# Reading the interface of a minibinder against Ribonuclease 3

The target, Ribonuclease 3 from Spiroplasma citri (possibly one domain of it): MQFINKQSEQLFIELKAFFKQYHVFIKERQYYLEALTHNSYANEHNLSYTYQRMEFLGDAILAKEISLYLFLSFPDKNEGEITNLRSKIVREGTLAELVRRMNWAPFLLLGKGEIKTKGYEKNRILADIYESMIAALYLDLGEDVVRTFINNTLIRMVSNPGFFDKIRDYKTELQEFLQAGDARTLEYKLIKESQPLEGNRVLYTVVAEIGGIRYGEGCGYTHKEAEQLAARDALQKLATKSKYHFEK

The starting design, a 66-residue minibinder: MDFFETAIEKIKERMPELKDRPGSSFIAQLIEAEYDEDPTDEQIEEFLSKYIETDEYKEFLKRFEQ

Predicted structure:
């Protein structure tokens, strides 16, 4: 078994401090080191393990815990409804968002090339390490600790009203909607920048144009945020035209 | 002294606000990736002097104030 002694010692100190905030007191260093080891790091250091086997185990643990939660919490929902909820809770985008909120990216062990391409920001890698770390917690501390941790992290996050709406990719949805219906060009145009606000933030206003016609408008503190909100507005207006304006 | 030993020591000295927080091992990885070979002490100091002033580092610190 190969260690990078100084790096692994420092990382485990940081992990202990993190889990202490959740009243979780981790013990066996090697489980967490394995769970955080990307293929690129393993290749550079000739390690015989990566997080992939831990991810395999963690996927099963997570599916079971979320299934149990949904079964007990929503007795009025049928099997199809809780299956759909489970898929939303455990999908890549949801897990990556949780990992970003917990600020776990700094725990990743990545090879030099993966760091240069900002692997610590990739949804797939972030989602993978939530699952692998769940497996590490399970092996180290057992099922009850894992259940409590999942409840306090993933379940708490997805239980916030409107959470899934916030992580939707409205730009992609709008593009796919138009590709299914016609060949009109979708463009986003910045039409306004505010004066600097408190904290030197600038509010950007963007419109979504379809075939040169303005359908949606959105505001945000980044161009990307404003474009997403413009796409959301456009989708709502397109849906409203087809629904005879019965919703308000 | 080993690169990671030197890097961690300098990070703790230059960035005492990181003490127990997740950051020191990550920043050491950033330094390692910046150079083709193990960085010299001077290269480590140069990297840290620039990195501490970046918006990326300042944003990173803000994540711990929640």
């Amino acid at each position: 078994m190969q260690f990078i002694n100084k790096q692994s010692e420092q990382l485990f100190i940081e992990l202990k401090a993190f889990f202490k905030q959740y009243h979780v007191f981790i013990k066996e260093r090697q489980y967490y080191l394995e769970a955080l080891t990307h293929n690129s790091y393993a290749n550079e250091h000739n390690l015989s393990y990566t997080y992939q086997r831990m991810e395999f185990l963690g996927d099963a643990i997570l599916a079971k815990e979320i299934s149990l939660y949904l079964f007990l919490s929503f007795p009025d929902k049928n099997e199809g409804e809780i299956t759909n909820l489970r898929s939303k809770i455990v999908r890549e985008g949801t897990l990556a968002e949780l990992v970003r909120r917990m600020n776990w990216a700094p725990f990743l062990l990545l090879g030099k090339g993966e760091i240069k391409t900002k692997g610590y920001e990739k949804n797939r890698i972030l989602a993978d390490i939530y699952e692998s770390m769940i497996a590490a917690l399970y092996l180290d501390l057992g099922e009850d600790v894992v259940r409590t941790f999942i409840n306090n992290t993933l379940i708490r996050m997805v239980s916030n009203p409107g959470f899934f709406d916030k992580i939707r990719d409205y730009k992609t949805e709008l593009q796919e909607f138009l590709q299914a219906g016609d060949a009109r060009t979708l463009e986003y145009k910045l039409i306004k920048e505010s004066q600097p606000l408190e904290g030197n933030r600038v509010l950007y206003t963007v419109v979504a144009e379809i075939g040169g016609i303005r359908y949606g408008e959105g505001c945000g503190y980044t161009h990307k945020e404003a474009e997403q909100l413009a796409a959301r507005d456009a989708l709502q207006k397109l849906a409203t035209k087809s629904k005879y304006h019965f919703e308000k | 002294m080993d690169f990671f030993e030197t890097a961690i020591e300098k990070i703790k000295e230059r960035m005492p606000e990181l003490k127990d927080r997740p950051g020191s091992s990550f920043i050491a990885q950033l330094i390692e990736a910046e150079y083709d070979e193990d960085p010299t002490d001077e290269q480590i100091e140069e990297f840290l002097s620039k990195y501490i002033e970046t918006d990326e580092y300042k944003e990173f610190l803000k994540r711990f104030e929640q």

The site is mostly helical. The binder's helix 1 lies against target K6, Q7 and Q10, while its helix 2 runs from target E14 across P106 and the L108–L110 loop to K112, I115 and Y120. All structures and changes in binding described here are predictions, not measurements.

Every replacement is in the binder, and each mutant is made from and compared with the current lead, initially the starting design.

## I8S/S25R/E32Q

Problem: What does I8S/S25R/E32Q, spanning helices 1 and 2, do?

Solution: It is predicted to be harmless, and the lead stands. R25 replaces serine's hydrogen bonds to target E14 with a salt bridge, lies against target Q7, Q10 and L11, and hydrogen-bonds to the target's P106 backbone. However, S8 gives up isoleucine's contact with target Q10, as do binder K12 and S24. Q32 stays on target K112. Gains and losses may cancel.

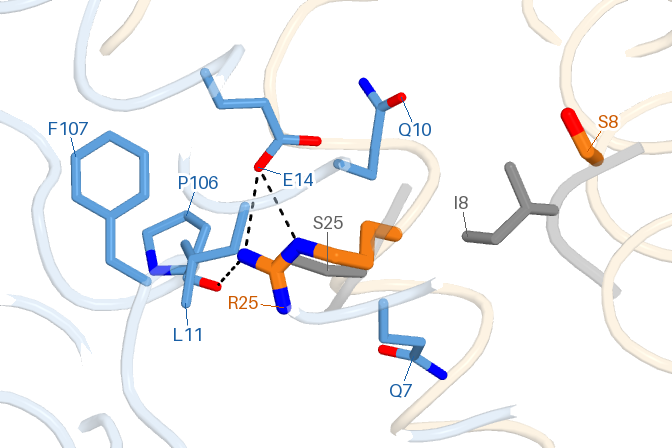
S25R and I8S with target Q7, Q10, L11, E14 and P106, showing old side chains in gray, new ones in orange and target residues in blue. Only one of the repeated predictions is pictured each time, with dashes for its possible hydrogen bonds; the text follows the consensus of the predictions, so the two can differ.

## F26M

Problem: How does F26M in helix 2 fare?

Solution: It ties with the lead in silico and is not kept. Methionine covers target P106 and Y120, as phenylalanine does, and also reaches target A105. A flexible nonpolar chain can apparently stand in for the ring.

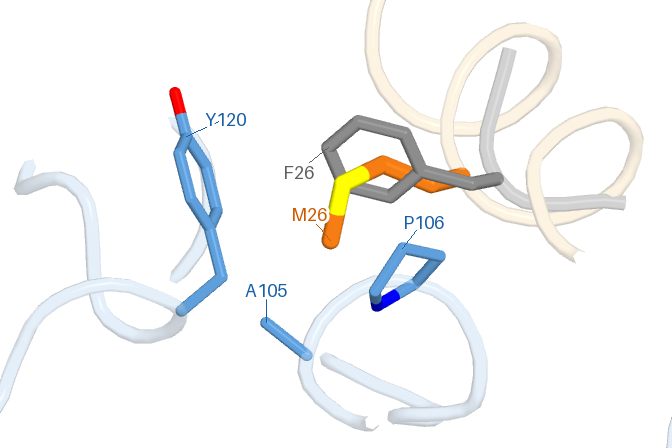
F26M with target A105, P106 and Y120.

## F4R/R21D/Q29R

Problem: What follows from F4R/R21D/Q29R, in helix 1, the adjoining loop and helix 2?

Solution: This mutant underperforms in silico and is dropped. R4 loses phenylalanine's packing against target K6 and Q7. Q29 hydrogen-bonds to the backbone of target L108 and L110 and rests on L109 and I115; R29 trades all this for bonding to the target's P106 backbone. Position 21 only grazes target E14 either way. Either loss could be responsible, but neither is isolated.

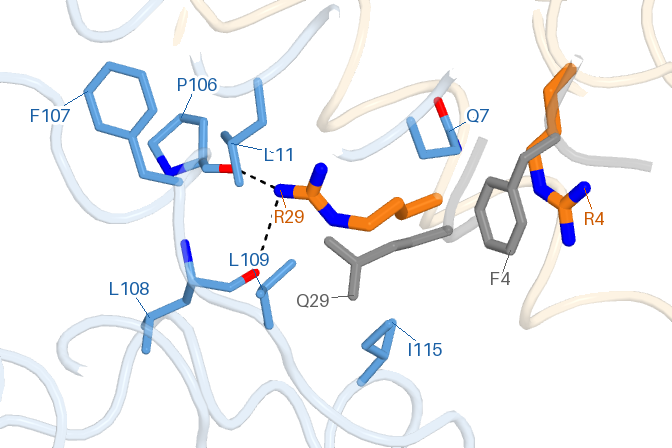
Q29R and F4R with target Q7, P106, L108, L109 and I115.

## E5Q/D20E/E32S

Problem: Does E5Q/D20E/E32S, across the same three segments, matter?

Solution: The set is predicted to be harmless and is left aside. Neutral Q5 still touches target K6, without the salt bridge. E20 loses aspartate's faint contact with target E14 and A17. The short S32 hardly reaches target K112, although binder Y35 gains a backbone hydrogen bond there.

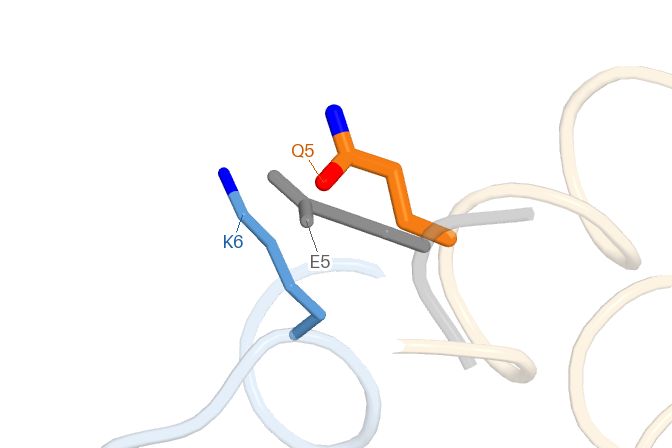
E5Q with target K6.

## E5D

Problem: What if E5D shortens this acid in helix 1?

Solution: The mutant matches the lead in silico without displacing it. Aspartate preserves both the packing and the salt bridge with target K6, so either acid seems long enough.

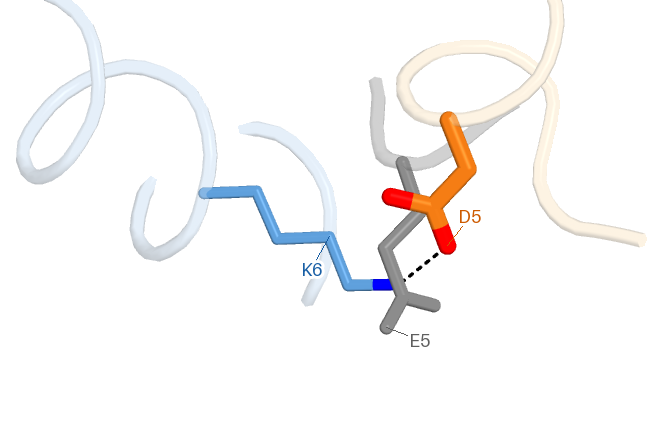
E5D with target K6.

## F4H

Problem: How does F4H in helix 1 compare?

Solution: Predicted to be harmless, it is not carried forward. The smaller, more polar ring keeps target Q7 but loses target K6, which binder I8 now touches, perhaps compensating.

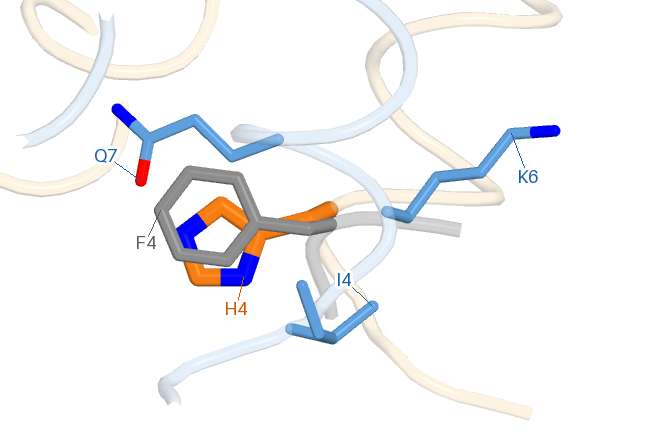
F4H with target I4, K6 and Q7.

## D20K

Problem: What does D20K, a charge reversal in the loop after helix 1, do?

Solution: It is predicted to be harmless, leaving the lead as it is. Aspartate only brushes target E14 and A17, and lysine finds no lasting partner, so charge here probably counts for little.

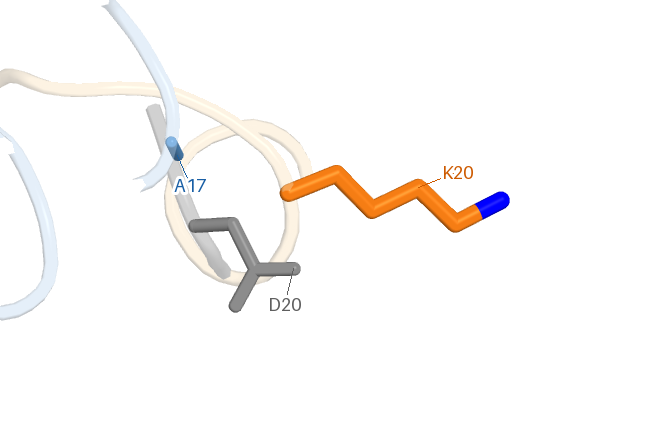
D20K with target A17.

## K19V/D20K/R21H

Problem: And if K19V/D20K/R21H rewrites more of that loop?

Solution: The result is level with the lead in silico and is set aside. Position 19 makes no stable contact before or after, and positions 20 and 21 lose only glancing ones around target E14. This stretch appears peripheral.

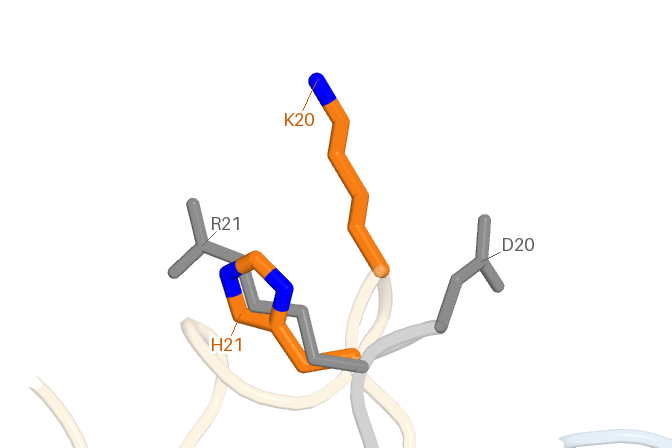
D20K and R21H, with the old binder laid onto the new pose and no target residue near enough to draw.

## F26Y

Problem: What comes of adding a hydroxyl in helix 2 with F26Y?

Solution: The replacement is predicted to be harmful and is discarded. Tyrosine meets the same target residues, P106 and Y120, so the contacts do not explain it. Since methionine is tolerated, the spot may prefer a nonpolar side chain.

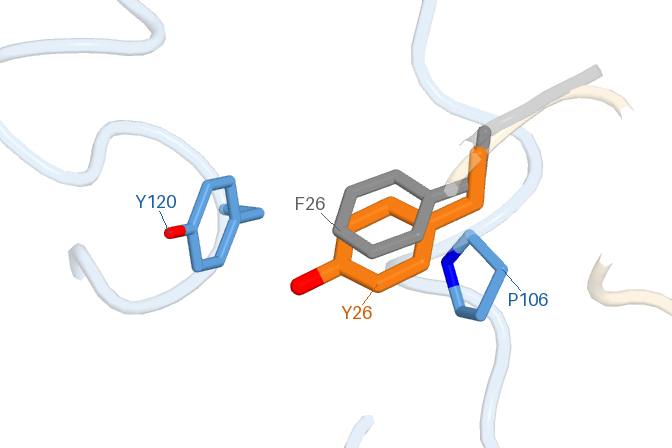
F26Y with target P106 and Y120.

## S25V

Problem: How does S25V, early in helix 2, fare?

Solution: It outperforms the starting design in silico and becomes the current lead. Serine's hydrogen bonds to target E14 give way to valine's packing against target Q7, Q10 and L11. Covering this leucine and the glutamines' carbon chains is plausibly worth more than polar bonds that compete with water. R25 reaches these residues too, but carries a charge and comes with other replacements.

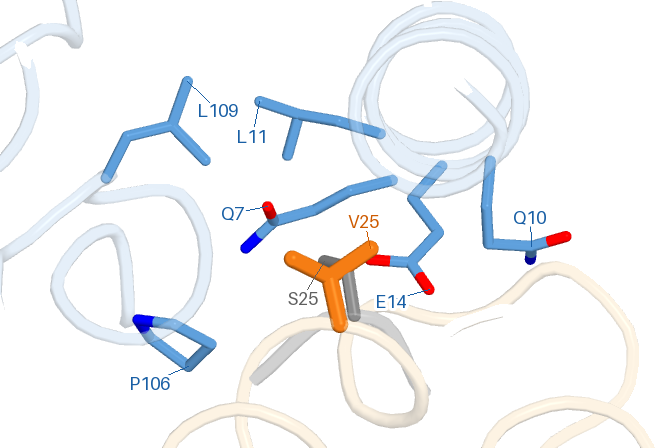
S25V with target Q7, Q10, L11 and E14.

## E32D

Problem: What does E32D in helix 2 do to the new lead?

Solution: It is predicted to be harmless and is not adopted. Aspartate keeps glutamate's packing on target K112 and adds a salt bridge, while binder Y35 and D36 gain backbone hydrogen bonds to that lysine. Its closeness to the like charge of target E44 may offset these gains.

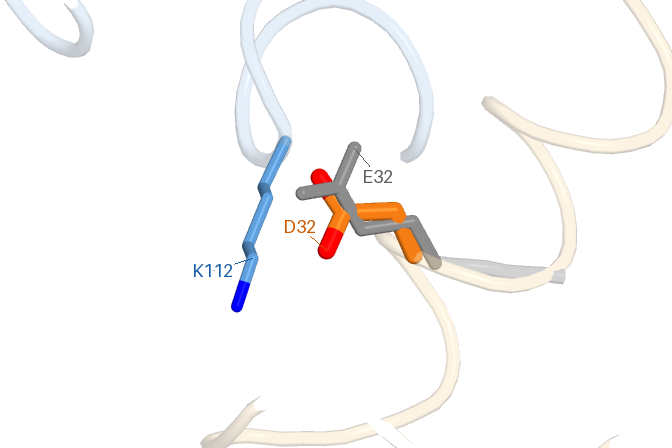
E32D with target K112.

## R14L

Problem: Does R14L in helix 1 make a difference?

Solution: The two designs are about even in silico, so the lead stays. Neither arginine nor leucine holds a contact with the target, which probably explains the indifference.

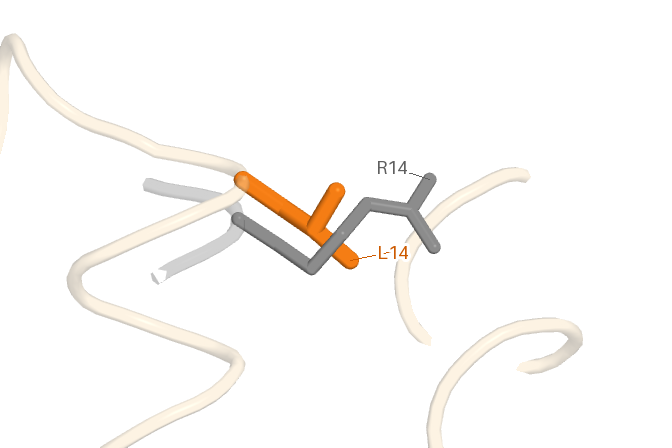
R14L, with no target residue near enough to draw.

## P22M/F60L/L61I

Problem: What happens with P22M/F60L/L61I, in the loop before helix 2 and in helix 4?

Solution: The combination is predicted to be helpful and joins S25V in the current lead. Proline touches only target F107, whereas the longer M22 spreads over target N103, P106 and F107. L60 retreats from phenylalanine's packing on target P106 to a light touch there and on N103. Position 61 stays out of contact. Methionine's wider coverage is a plausible cause, though the three cannot be separated.

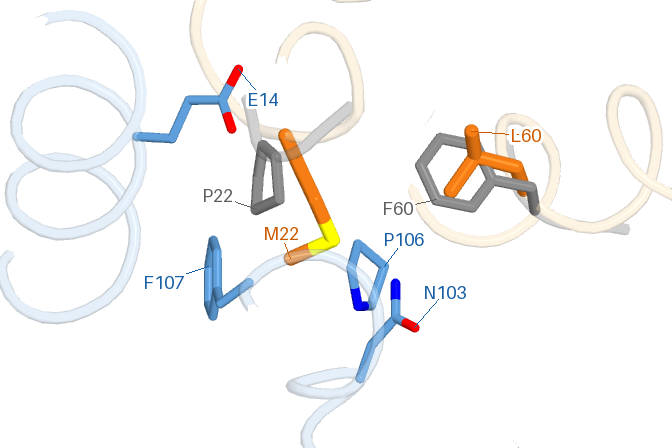
P22M and F60L with target E14, N103, P106 and F107.

## F4Y/E5K/F26A

Problem: What is the effect of F4Y/E5K/F26A, in helices 1 and 2?

Solution: The mutant underperforms badly in silico and is rejected. It cannot be placed reliably on the target, so its contacts are unknown. F26A removes the ring that covers target P106 and Y120, E5K puts a positive charge where glutamate meets target K6, and F4Y adds a hydroxyl to the ring on target Q7. Any of them may contribute.

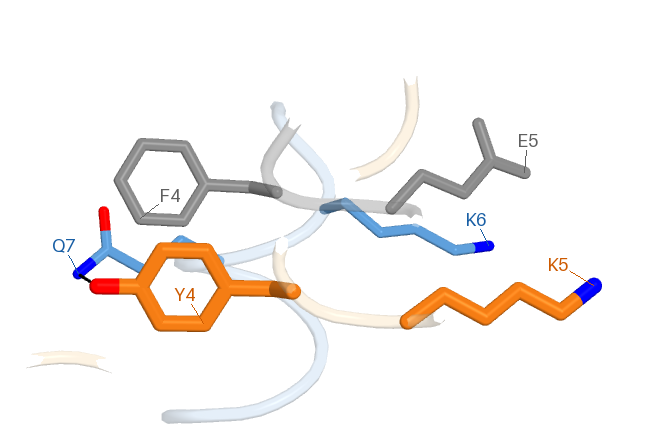
F4Y and E5K with target K6 and Q7.

## I31V

Problem: How does trimming helix 2 with I31V turn out?

Solution: It is predicted to be harmless, and I31 is retained. Neither side chain engages the target consistently, so the missing methyl group probably costs the interface little.

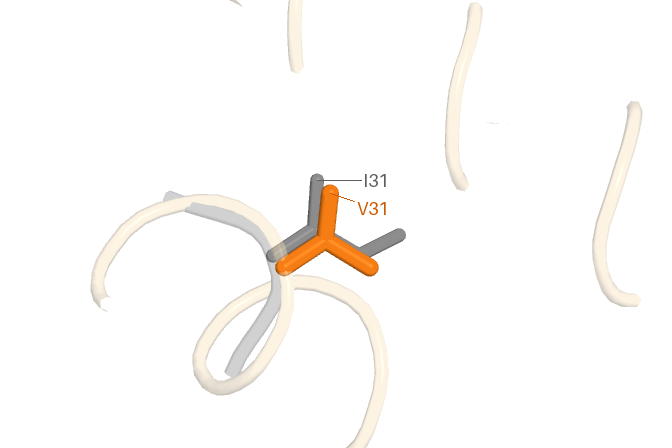
I31V, with no target residue near enough to draw.

## M22H

Problem: What does M22H, in the loop before helix 2, do?

Solution: It outperforms the current lead in silico and takes its place. Histidine keeps methionine's contacts with target N103, P106 and F107, adds target E14, and hydrogen-bonds to the target's N103 backbone. A ring that both packs and bonds seems to suit this partly polar patch. Elsewhere, binder G23 regains a backbone hydrogen bond to target E14, D2 pairs with target K6 and E56 bonds to target Y120, while binder K12 and D20 release target Q10.

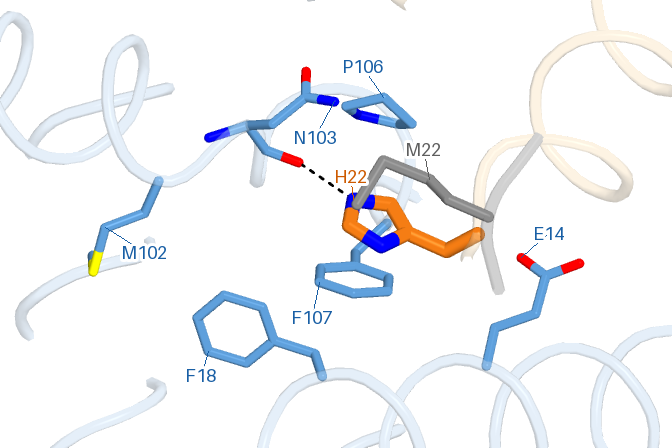
M22H with target E14, F18, N103, P106 and F107.

## The final design

The best design carries P22H/S25V/F60L/L61I and far outperforms the start in silico, with a confidently modelled interface.

Its sequence: MDFFETAIEKIKERMPELKDRHGSVFIAQLIEAEYDEDPTDEQIEEFLSKYIETDEYKELIKRFEQ

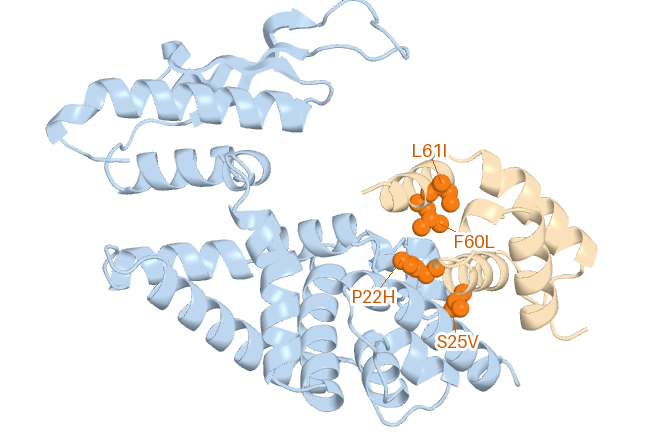
The final complex, with the target pale blue, the binder pale orange and side chains that differ from the start as orange spheres.

## What this target wants

The predictions favor an interface centered on binder helix 2 and the loop entering it. Position 22 does best with histidine, which covers target P106 and F107 while bonding to the backbone of N103. Position 25 favors compact, nonpolar valine against target Q7, Q10 and L11, with the binder's backbone at 23–25 bonding to target E14. Position 26 wants a large nonpolar group, phenylalanine or methionine, on target P106 and Y120. Q29 is worth keeping for its bonds to the target's L108–L110 backbone, although it is never varied alone.

The edges are more forgiving in these models. Binder position 4 accepts phenylalanine or histidine, position 5 an acid or glutamine beside target K6, and position 32 various polar residues beside target K112. The replacements tried at binder 14, 19–21 and 31 offer no predicted gain.

The predictions argue against tyrosine at binder 26. They also discourage arginine at 4 or 29 and the F4Y/E5K/F26A set, though that evidence comes only from combined replacements.